# Reviewing a minibinder for an Actinoplanes SnoaL-like protein

The surface covered by this binder was a stretch of β-strands rich in hydrophobic side chains, bordered by a helix and by loops bearing acidic residues. It belongs to a SnoaL-like domain-containing protein from Actinoplanes, and the 82-residue minibinder lay against it with its first and third helices. All structures and binding effects described here came from computation, not measurement.

Target sequence: MAEPSGPWRLDDFESKLHEWGPTVPLPGEVYADIKRWITTRTDRPRGNAVLVDGEENVWQAPVTYLPDLDSGLQRVVCAYRIIEAEHRIVCELFAVLPTSIGAEAGP

Starting binder: SSEELRAFKKELRALLREFAQELEEGEDSEEAMKKTKKKMKKRLEKAKKKAGKKVSKKKTKYFKYMIKVLKYLINYIRHQRQ

The two are predicted to dock like this:
Amino acid sequence: MAEPSGPWRLDDFESKLHEWGPTVPLPGEVYADIKRWITTRTDRPRGNAVLVDGEENVWQAPVTYLPDLDSGLQRVVCAYRIIEAEHRIVCELFAVLPTSIGAEAGP
Amino acid sequence: SSEELRAFKKELRALLREFAQELEEGEDSEEAMKKTKKKMKKRLEKAKKKAGKKVSKKKTKYFKYMIKVLKYLINYIRHQRQ
């Protein structure tokens, strides 16, 4: 089914963000960036996302960057499941990944 | 203490970076993940012996989170070139 069939229902994104964020911890600006990213899933659930191998319709997308005191920048990613039959997306996990993994030559 | 927890998180993040480097160098992802899980578990057990009950729970929670992260890091590296 094509993505422009109306807004997708977003489940557990805000709850997972609020549960996970303090454990990082997240700066306020990063919280704002993540919240903006979450809204983009209502229109294009697969935008800038890739399938997660070995899972049932779980997608993974880059969200934003997070400053790391020891190693510069880290990447915030989100994994979420798309339930086609219910036109909804369920957040599985927010994660912080190292940014220097063969990806960029910049600061 | 919060300083103690922060140091533990930093140690596990260092193991995550090492894991990422091994994957970039072409090491088998299942073997690298098994090795990294073992290292992280060893750090957890060592850290729990020195910590009070409350801090030990927080370290265990972070450890479990980091174990989940390994799978998503493999997927991230695998799909970087899109």

In each round, a script mutated the best binder so far, called the template, and the variant was compared with it.

## Round 1: Arg78→Lys

Arg78, on the binder's third helix, formed a salt bridge with the target's loop residue Asp53. With Arg78→Lys, predicted affinity increased, and the variant became the template. Lysine kept the positive charge and the same bridge, so the contacts did not explain the gain.

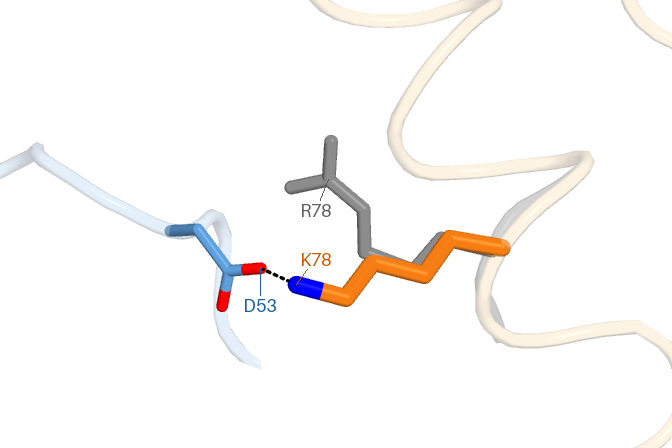
Arg78→Lys beside the target's Asp53, with the old side chain gray, the new one orange and target residues blue. Each close-up shows one of several predicted models, with close polar atoms joined by dashes; the text goes by what most predictions agree on, which may be fewer bonds.

## Round 2: Tyr65→Lys + Lys78→Pro

Both positions lay on the third helix. Tyr65 rested on the target's Trp20, Leu93 and Ala95 and hydrogen-bonded to Trp20 and the Val96 backbone, while Lys78 paired with Asp53. The computed verdict was severely detrimental. No reliable binding arrangement emerged. Lysine put a charge against a hydrophobic patch, and proline removed a charge and tends to break helices, so either could have been responsible.

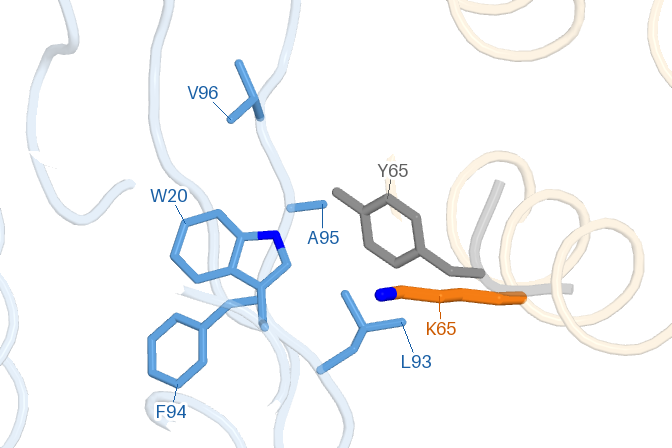
Tyr65→Lys with the target's Trp20 and Leu93 through Val96.

## Round 3: Arg17→Lys

Arg17, on the first helix, leaned against the target's Pro98. This mutation badly undermined the modelled interaction. Lys17 found no lasting contact and the binder shifted. Its Lys9 lost a hydrogen bond to the target's Thr23 backbone, and Tyr65 left Ala95 and Val96 for the Phe94 backbone. Charge was preserved, so arginine's reach and flat end may have helped seat this helix.

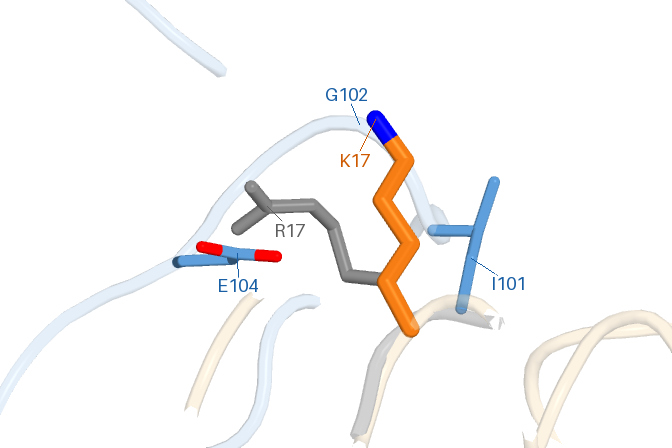
Arg17→Lys near the target's Ile101, Gly102 and Glu104, with the old binder laid onto the new pose.

## Round 4: Lys9→Arg + Arg17→Lys

On the first helix, Lys9 hydrogen-bonded to the target's Thr23 backbone and Arg17 touched Pro98. Compared with the template, the variant showed little change in predicted affinity, and it was not carried forward.

Lys17 only grazed the target's Gly72 and Pro98. However, Arg9 both bonded to and packed against Thr23, and the binder's Arg13 gained a bond to the same residue's backbone. Since only position 9 differed from round 3, Arg9 apparently offset the cost of Lys17, perhaps by anchoring the helix at Thr23.

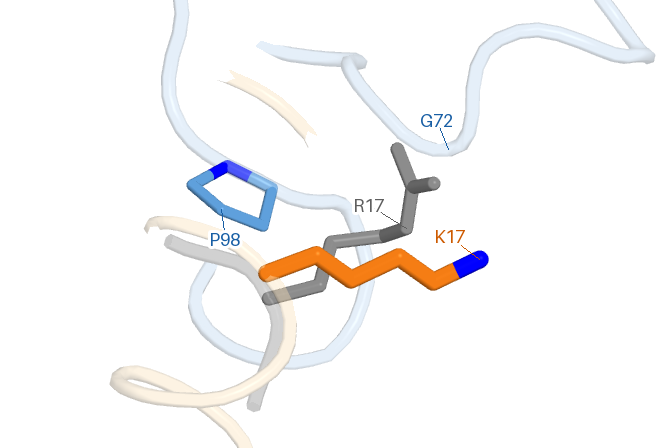
Arg17→Lys beside the target's Gly72 and Pro98.

## Round 5: Lys9→Arg + Ala20→Leu + Tyr72→Trp

Lys9 bonded to the target's Thr23, and Ala20, further along the first helix, touched Ile101. Tyr72, on the third, sat against the target's Val52, Gln60, Ala79 and Leu93, with a backbone hydrogen bond to Gln60. Carrying these mutations, the binder was predicted to interact far more weakly than the template. It could not be placed with confidence. Arg9 had been tolerated before, so crowding by leucine or tryptophan seemed the likelier cause.

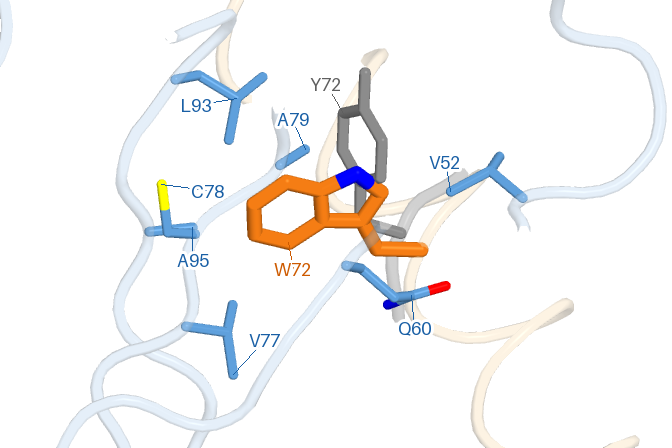
Tyr72→Trp among target residues including Val52, Gln60, Ala79 and Leu93.

## Round 6: Glu24→Leu + Lys71→Ala

Glu24, on the first helix, touched the target's Ile101, and Lys71, on the third, formed a salt bridge with Glu55. The variant was expected to bind much less tightly than the template. Leu24 reached the target's Ser100 as well as Ile101, but Ala71 held nothing, and the binder's Lys9 and Leu16 lost Thr23 and Pro98. Added hydrophobic contact may not have repaid the lost charge pair, though neither mutation was tested alone.

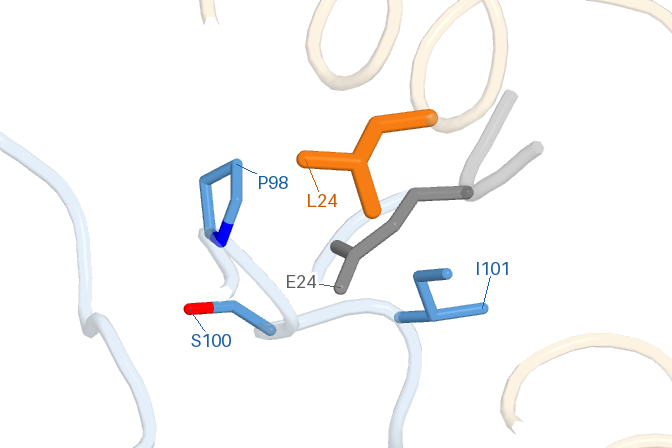
Glu24→Leu near the target's Pro98, Ser100 and Ile101, with the old binder laid onto the new pose.

## Round 7: Tyr72→Asn + Tyr76→His

These tyrosines lay a turn apart. Tyr72 covered the patch around the target's Ala79 and Leu93, while Tyr76 lay on Arg75, Val77 and Leu97 and hydrogen-bonded to Arg75. With both replaced, predicted affinity fell steeply. The model found no convincing pose, plausibly because smaller, more polar side chains covered the hydrophobic strands poorly.

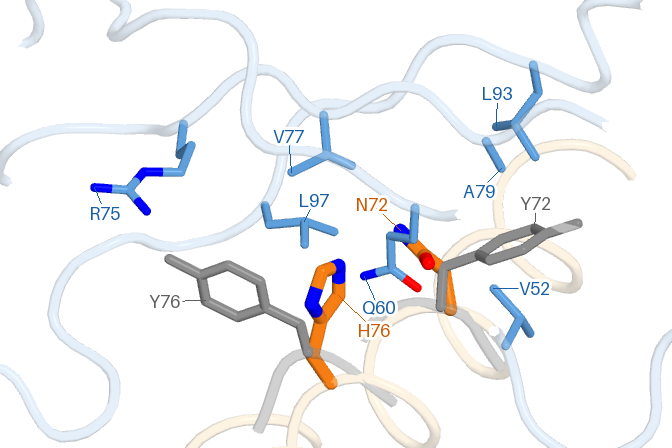
Tyr72→Asn + Tyr76→His near the target's Gln60, Arg75, Val77, Leu93 and Leu97, with the variant laid onto the template's pose.

## Round 8: Glu24→Asn + Tyr65→Phe

Glu24 touched the target's Ile101, while Tyr65 combined ring packing with hydrogen bonds to Trp20 and Val96. The pair was computed to be strongly detrimental. Asn24 still met Ile101 and Phe65 still lay on Trp20 and Leu93, but tyrosine's hydrogen bonds and Ala95 contact were gone, as was the bond from the binder's Lys9 to Thr23. Losing the hydroxyl may have mattered, but so may the change at position 24.

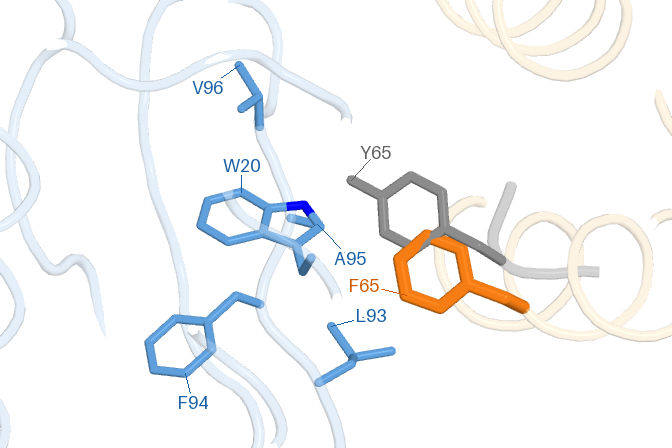
Tyr65→Phe with the target's Trp20 and Leu93 through Val96.

## Round 9: Leu16→Val + Lys71→Ala + Tyr76→Lys

Leu16, on the first helix, rested on the target's Pro98. Lys71 paired with Glu55, and Tyr76 lay across Arg75, Val77 and Leu97. Together the mutations greatly weakened the predicted interaction. No dependable pose remained. A shortened hydrophobic side chain, a lost salt bridge and a positive charge near the target's Arg75 could each have contributed.

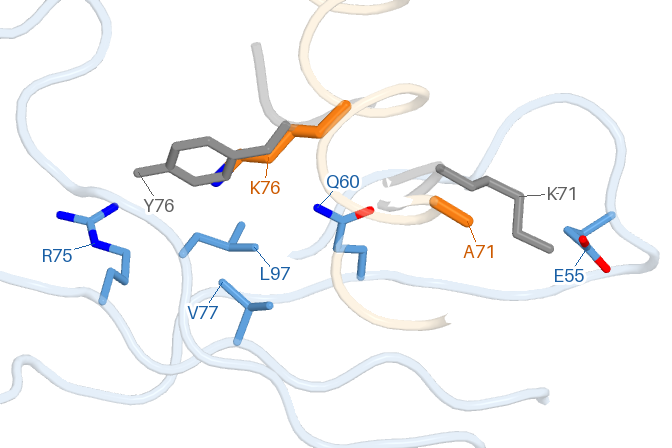
Tyr76→Lys + Lys71→Ala near the target's Glu55, Arg75, Val77 and Leu97, with the variant laid onto the template's pose.

## Round 10: Leu16→Val + Ile77→Phe + Arg81→Glu

Leu16 touched the target's Pro98 and Ile77, on the third helix, touched Ile101. Arg81, in the binder's tail, had no regular partner. Relative to the template, the variant showed a large loss of modelled affinity. Its placement was uncertain. Valine, which is shorter and less suited to helices, was shared with round 9, but the bulkier ring or reversed charge could also have hurt.

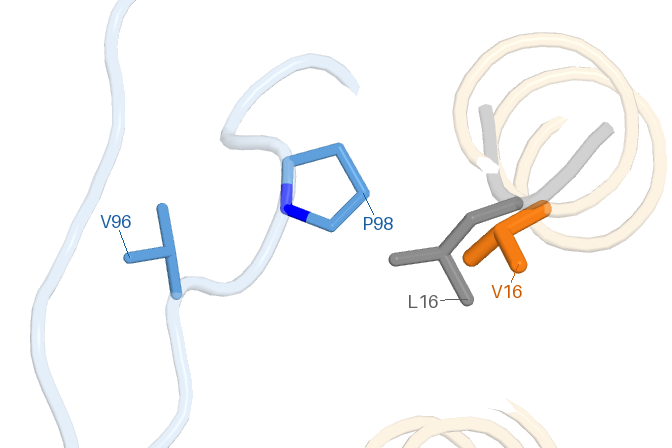
Leu16→Val beside the target's Val96 and Pro98.

## Round 11: Arg17→Thr + Tyr65→Ala + Ile77→Leu

Arg17 met the target's Pro98, Tyr65 spanned Trp20 and the strand around Ala95, and Ile77 met Ile101. With these mutations, the computed interaction was far weaker than the template's. No trustworthy complex was obtained. Threonine and alanine probably left gaps under both helices, although their effects could not be separated from leucine's.

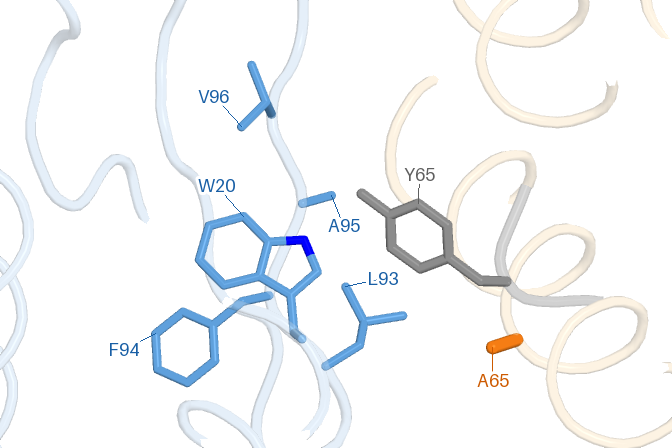
Tyr65→Ala with the target's Trp20 and Leu93 through Val96.

## Round 12: Glu24→Gly + Lys71→His + Tyr72→Thr

Glu24 lay against the target's Ile101, Lys71 bridged to Glu55, and Tyr72 covered Ala79 and Leu93. This variant was predicted to bind far less tightly. It lacked a credible pose. Glycine can loosen a helix, mostly neutral histidine makes a poor salt-bridge partner, and threonine may have been too short for the patch.

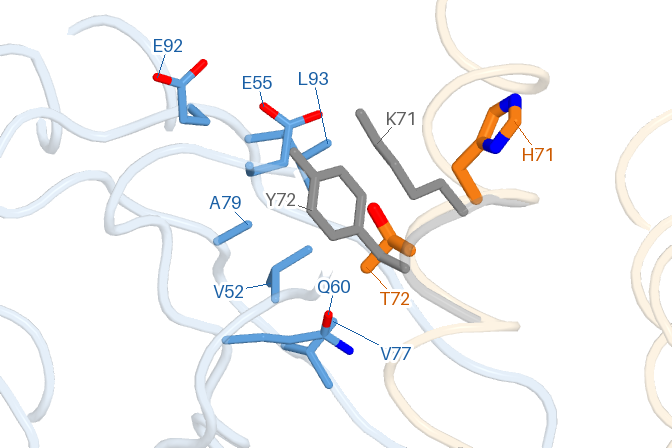
Tyr72→Thr + Lys71→His among target residues including Val52, Glu55, Gln60, Ala79 and Leu93.

## Round 13: Lys78→Leu

Lys78 supplied a salt bridge to the target's Asp53. With leucine there, expected affinity dropped sharply. Leu78 made no sustained contact and the binder moved, its Tyr65 leaving the target's Trp20 and its Leu16 trading Pro98 for Ile101. This single mutation suggested that a positive charge facing the acidic loop helped position the whole binder.

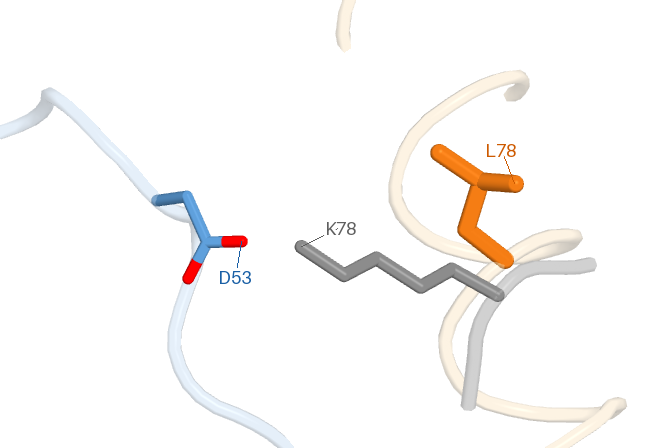
Lys78→Leu beside the target's Asp53.

## Round 14: Phe63→Tyr + Tyr65→His + Lys68→Arg

All three sat on the third helix. Phe63 had no consistent target contact, Tyr65 spanned the target's Trp20, Leu93, Ala95 and Val96, and Lys68 only brushed Leu93. The computed verdict was beneficial, and the variant became the template.

Arg68 formed a salt bridge and a backbone hydrogen bond with the target's Glu92 and packed on Leu93. His65 touched only Ala95, which the binder's Val69 now also met, and Tyr63 stayed out of contact. Arginine, able to lie on a hydrophobic residue while reaching an acid, was a plausible but unisolated source of the gain. Tyr65's hydrogen bonds were evidently dispensable in this combination.

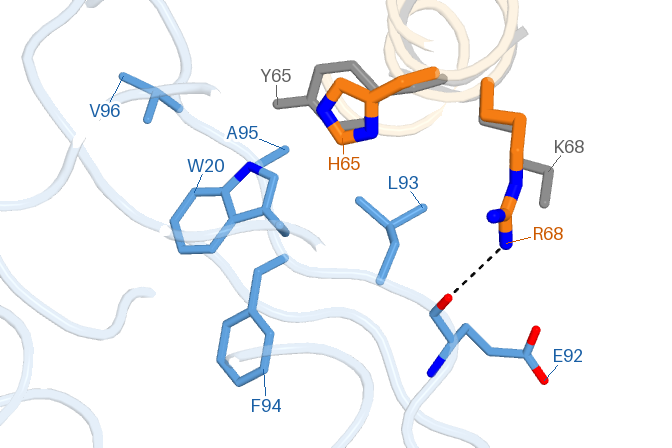
Tyr65→His + Lys68→Arg with the target's Trp20 and Glu92 through Val96.

## Round 15: Tyr76→Arg

Tyr76 hydrogen-bonded to the target's Arg75 and rested on Val77 and Leu97. The mutation heavily undermined the modelled interaction. Arg76 kept Leu97 but lost Val77 and brought its positive charge close to Arg75. The binder's contacts from Lys9 to Thr23 and Val69 to Ala95 also disappeared. Repulsion and poorer packing were the likely causes, consistent with the lysine variant in round 9.

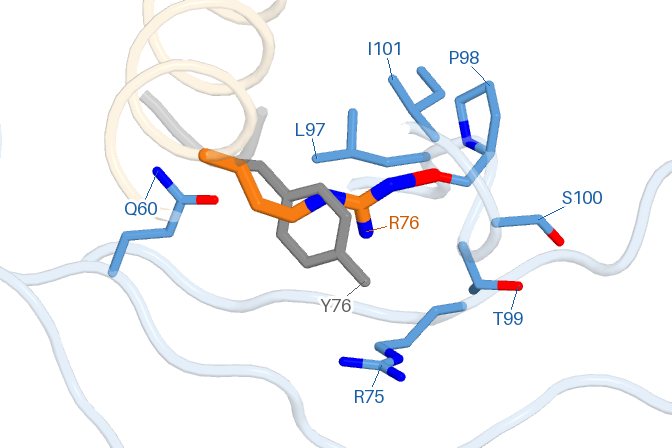
Tyr76→Arg near the target's Gln60, Arg75 and Leu97 through Ile101.

## Round 16: Lys9→Arg + Tyr72→Leu

Lys9 bonded to the target's Thr23 backbone, and Tyr72 contacted Val52, Gln60, Ala79 and Leu93. Compared with the template, the variant gained predicted affinity, and both mutations were kept.

Arg9 added packing against Thr23, as did the binder's Tyr62. Leu72 gave up Val52 but retained the other contacts, including the backbone bond to Gln60. The binder's Arg17 and Arg68 lost their bonds to the backbones of the target's Ser71 and Glu92, respectively. Leucine may have suited the patch by being hydrophobic without tryptophan's bulk, but the gain could not be assigned to either mutation.

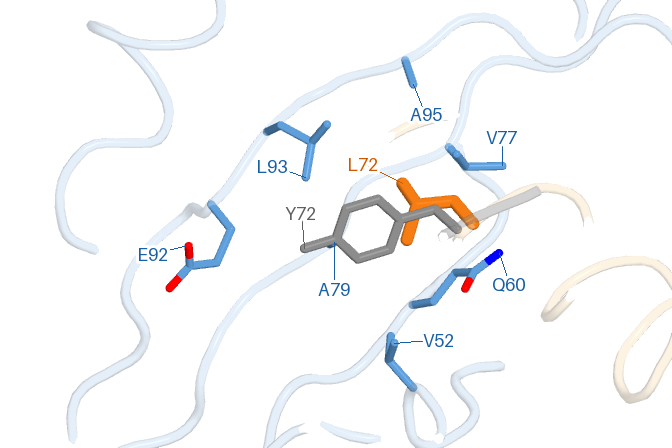
Tyr72→Leu among target residues including Val52, Gln60, Ala79 and Leu93.

## What this target wants from a binder

The best design came from round 16 and carried Lys9→Arg + Phe63→Tyr + Tyr65→His + Lys68→Arg + Tyr72→Leu + Arg78→Lys. It was predicted to bind far better than the starting binder, with a confidently modelled interface.

Final binder: SSEELRAFRKELRALLREFAQELEEGEDSEEAMKKTKKKMKKRLEKAKKKAGKKVSKKKTKYYKHMIRVLKLLINYIKHQRQ

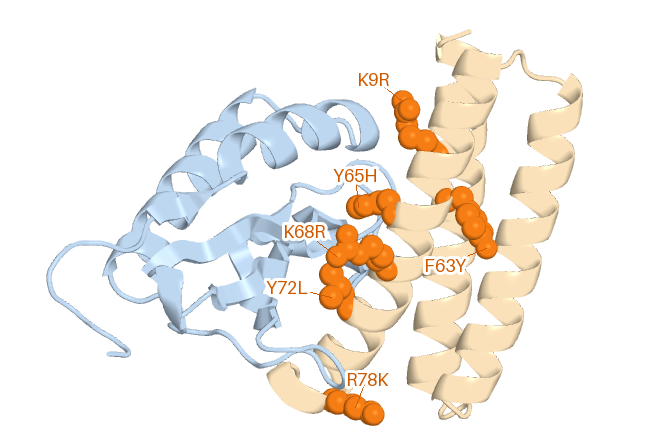
The final complex, with the target pale blue, the binder pale orange and side chains that differ from the start as orange spheres.

The predictions favored uncharged, largely hydrophobic side chains over the target's strands: Val69 and His65 on Ala95, Leu72 on Ala79 and Leu93, and Leu73 and Tyr76 on Leu97. Beyond these, the binder's Asn75, His79 and Gln80 made hydrogen bonds around the target's Leu51, Asp53 and Gln60, although they were never varied.

Around that center, the predictions favored positive binder residues facing target acids: Lys61 at Glu19, Arg68 at Glu92 and Lys71 at Glu55. Lysine was also preferred at position 78, though its Asp53 bridge was not among the final contacts. On the first helix, they favored Arg9 and Arg13 at the target's Thr23, with Leu16 and Arg17 against Pro98.

The clearest changes to avoid, each predicted to be costly alone, were arginine at binder position 76, leucine at 78 and lysine at 17 without Arg9. Very bulky or small polar residues at 72, and replacements for Leu16, Glu24 or Lys71, were disfavored only in combinations and so remained weaker warnings.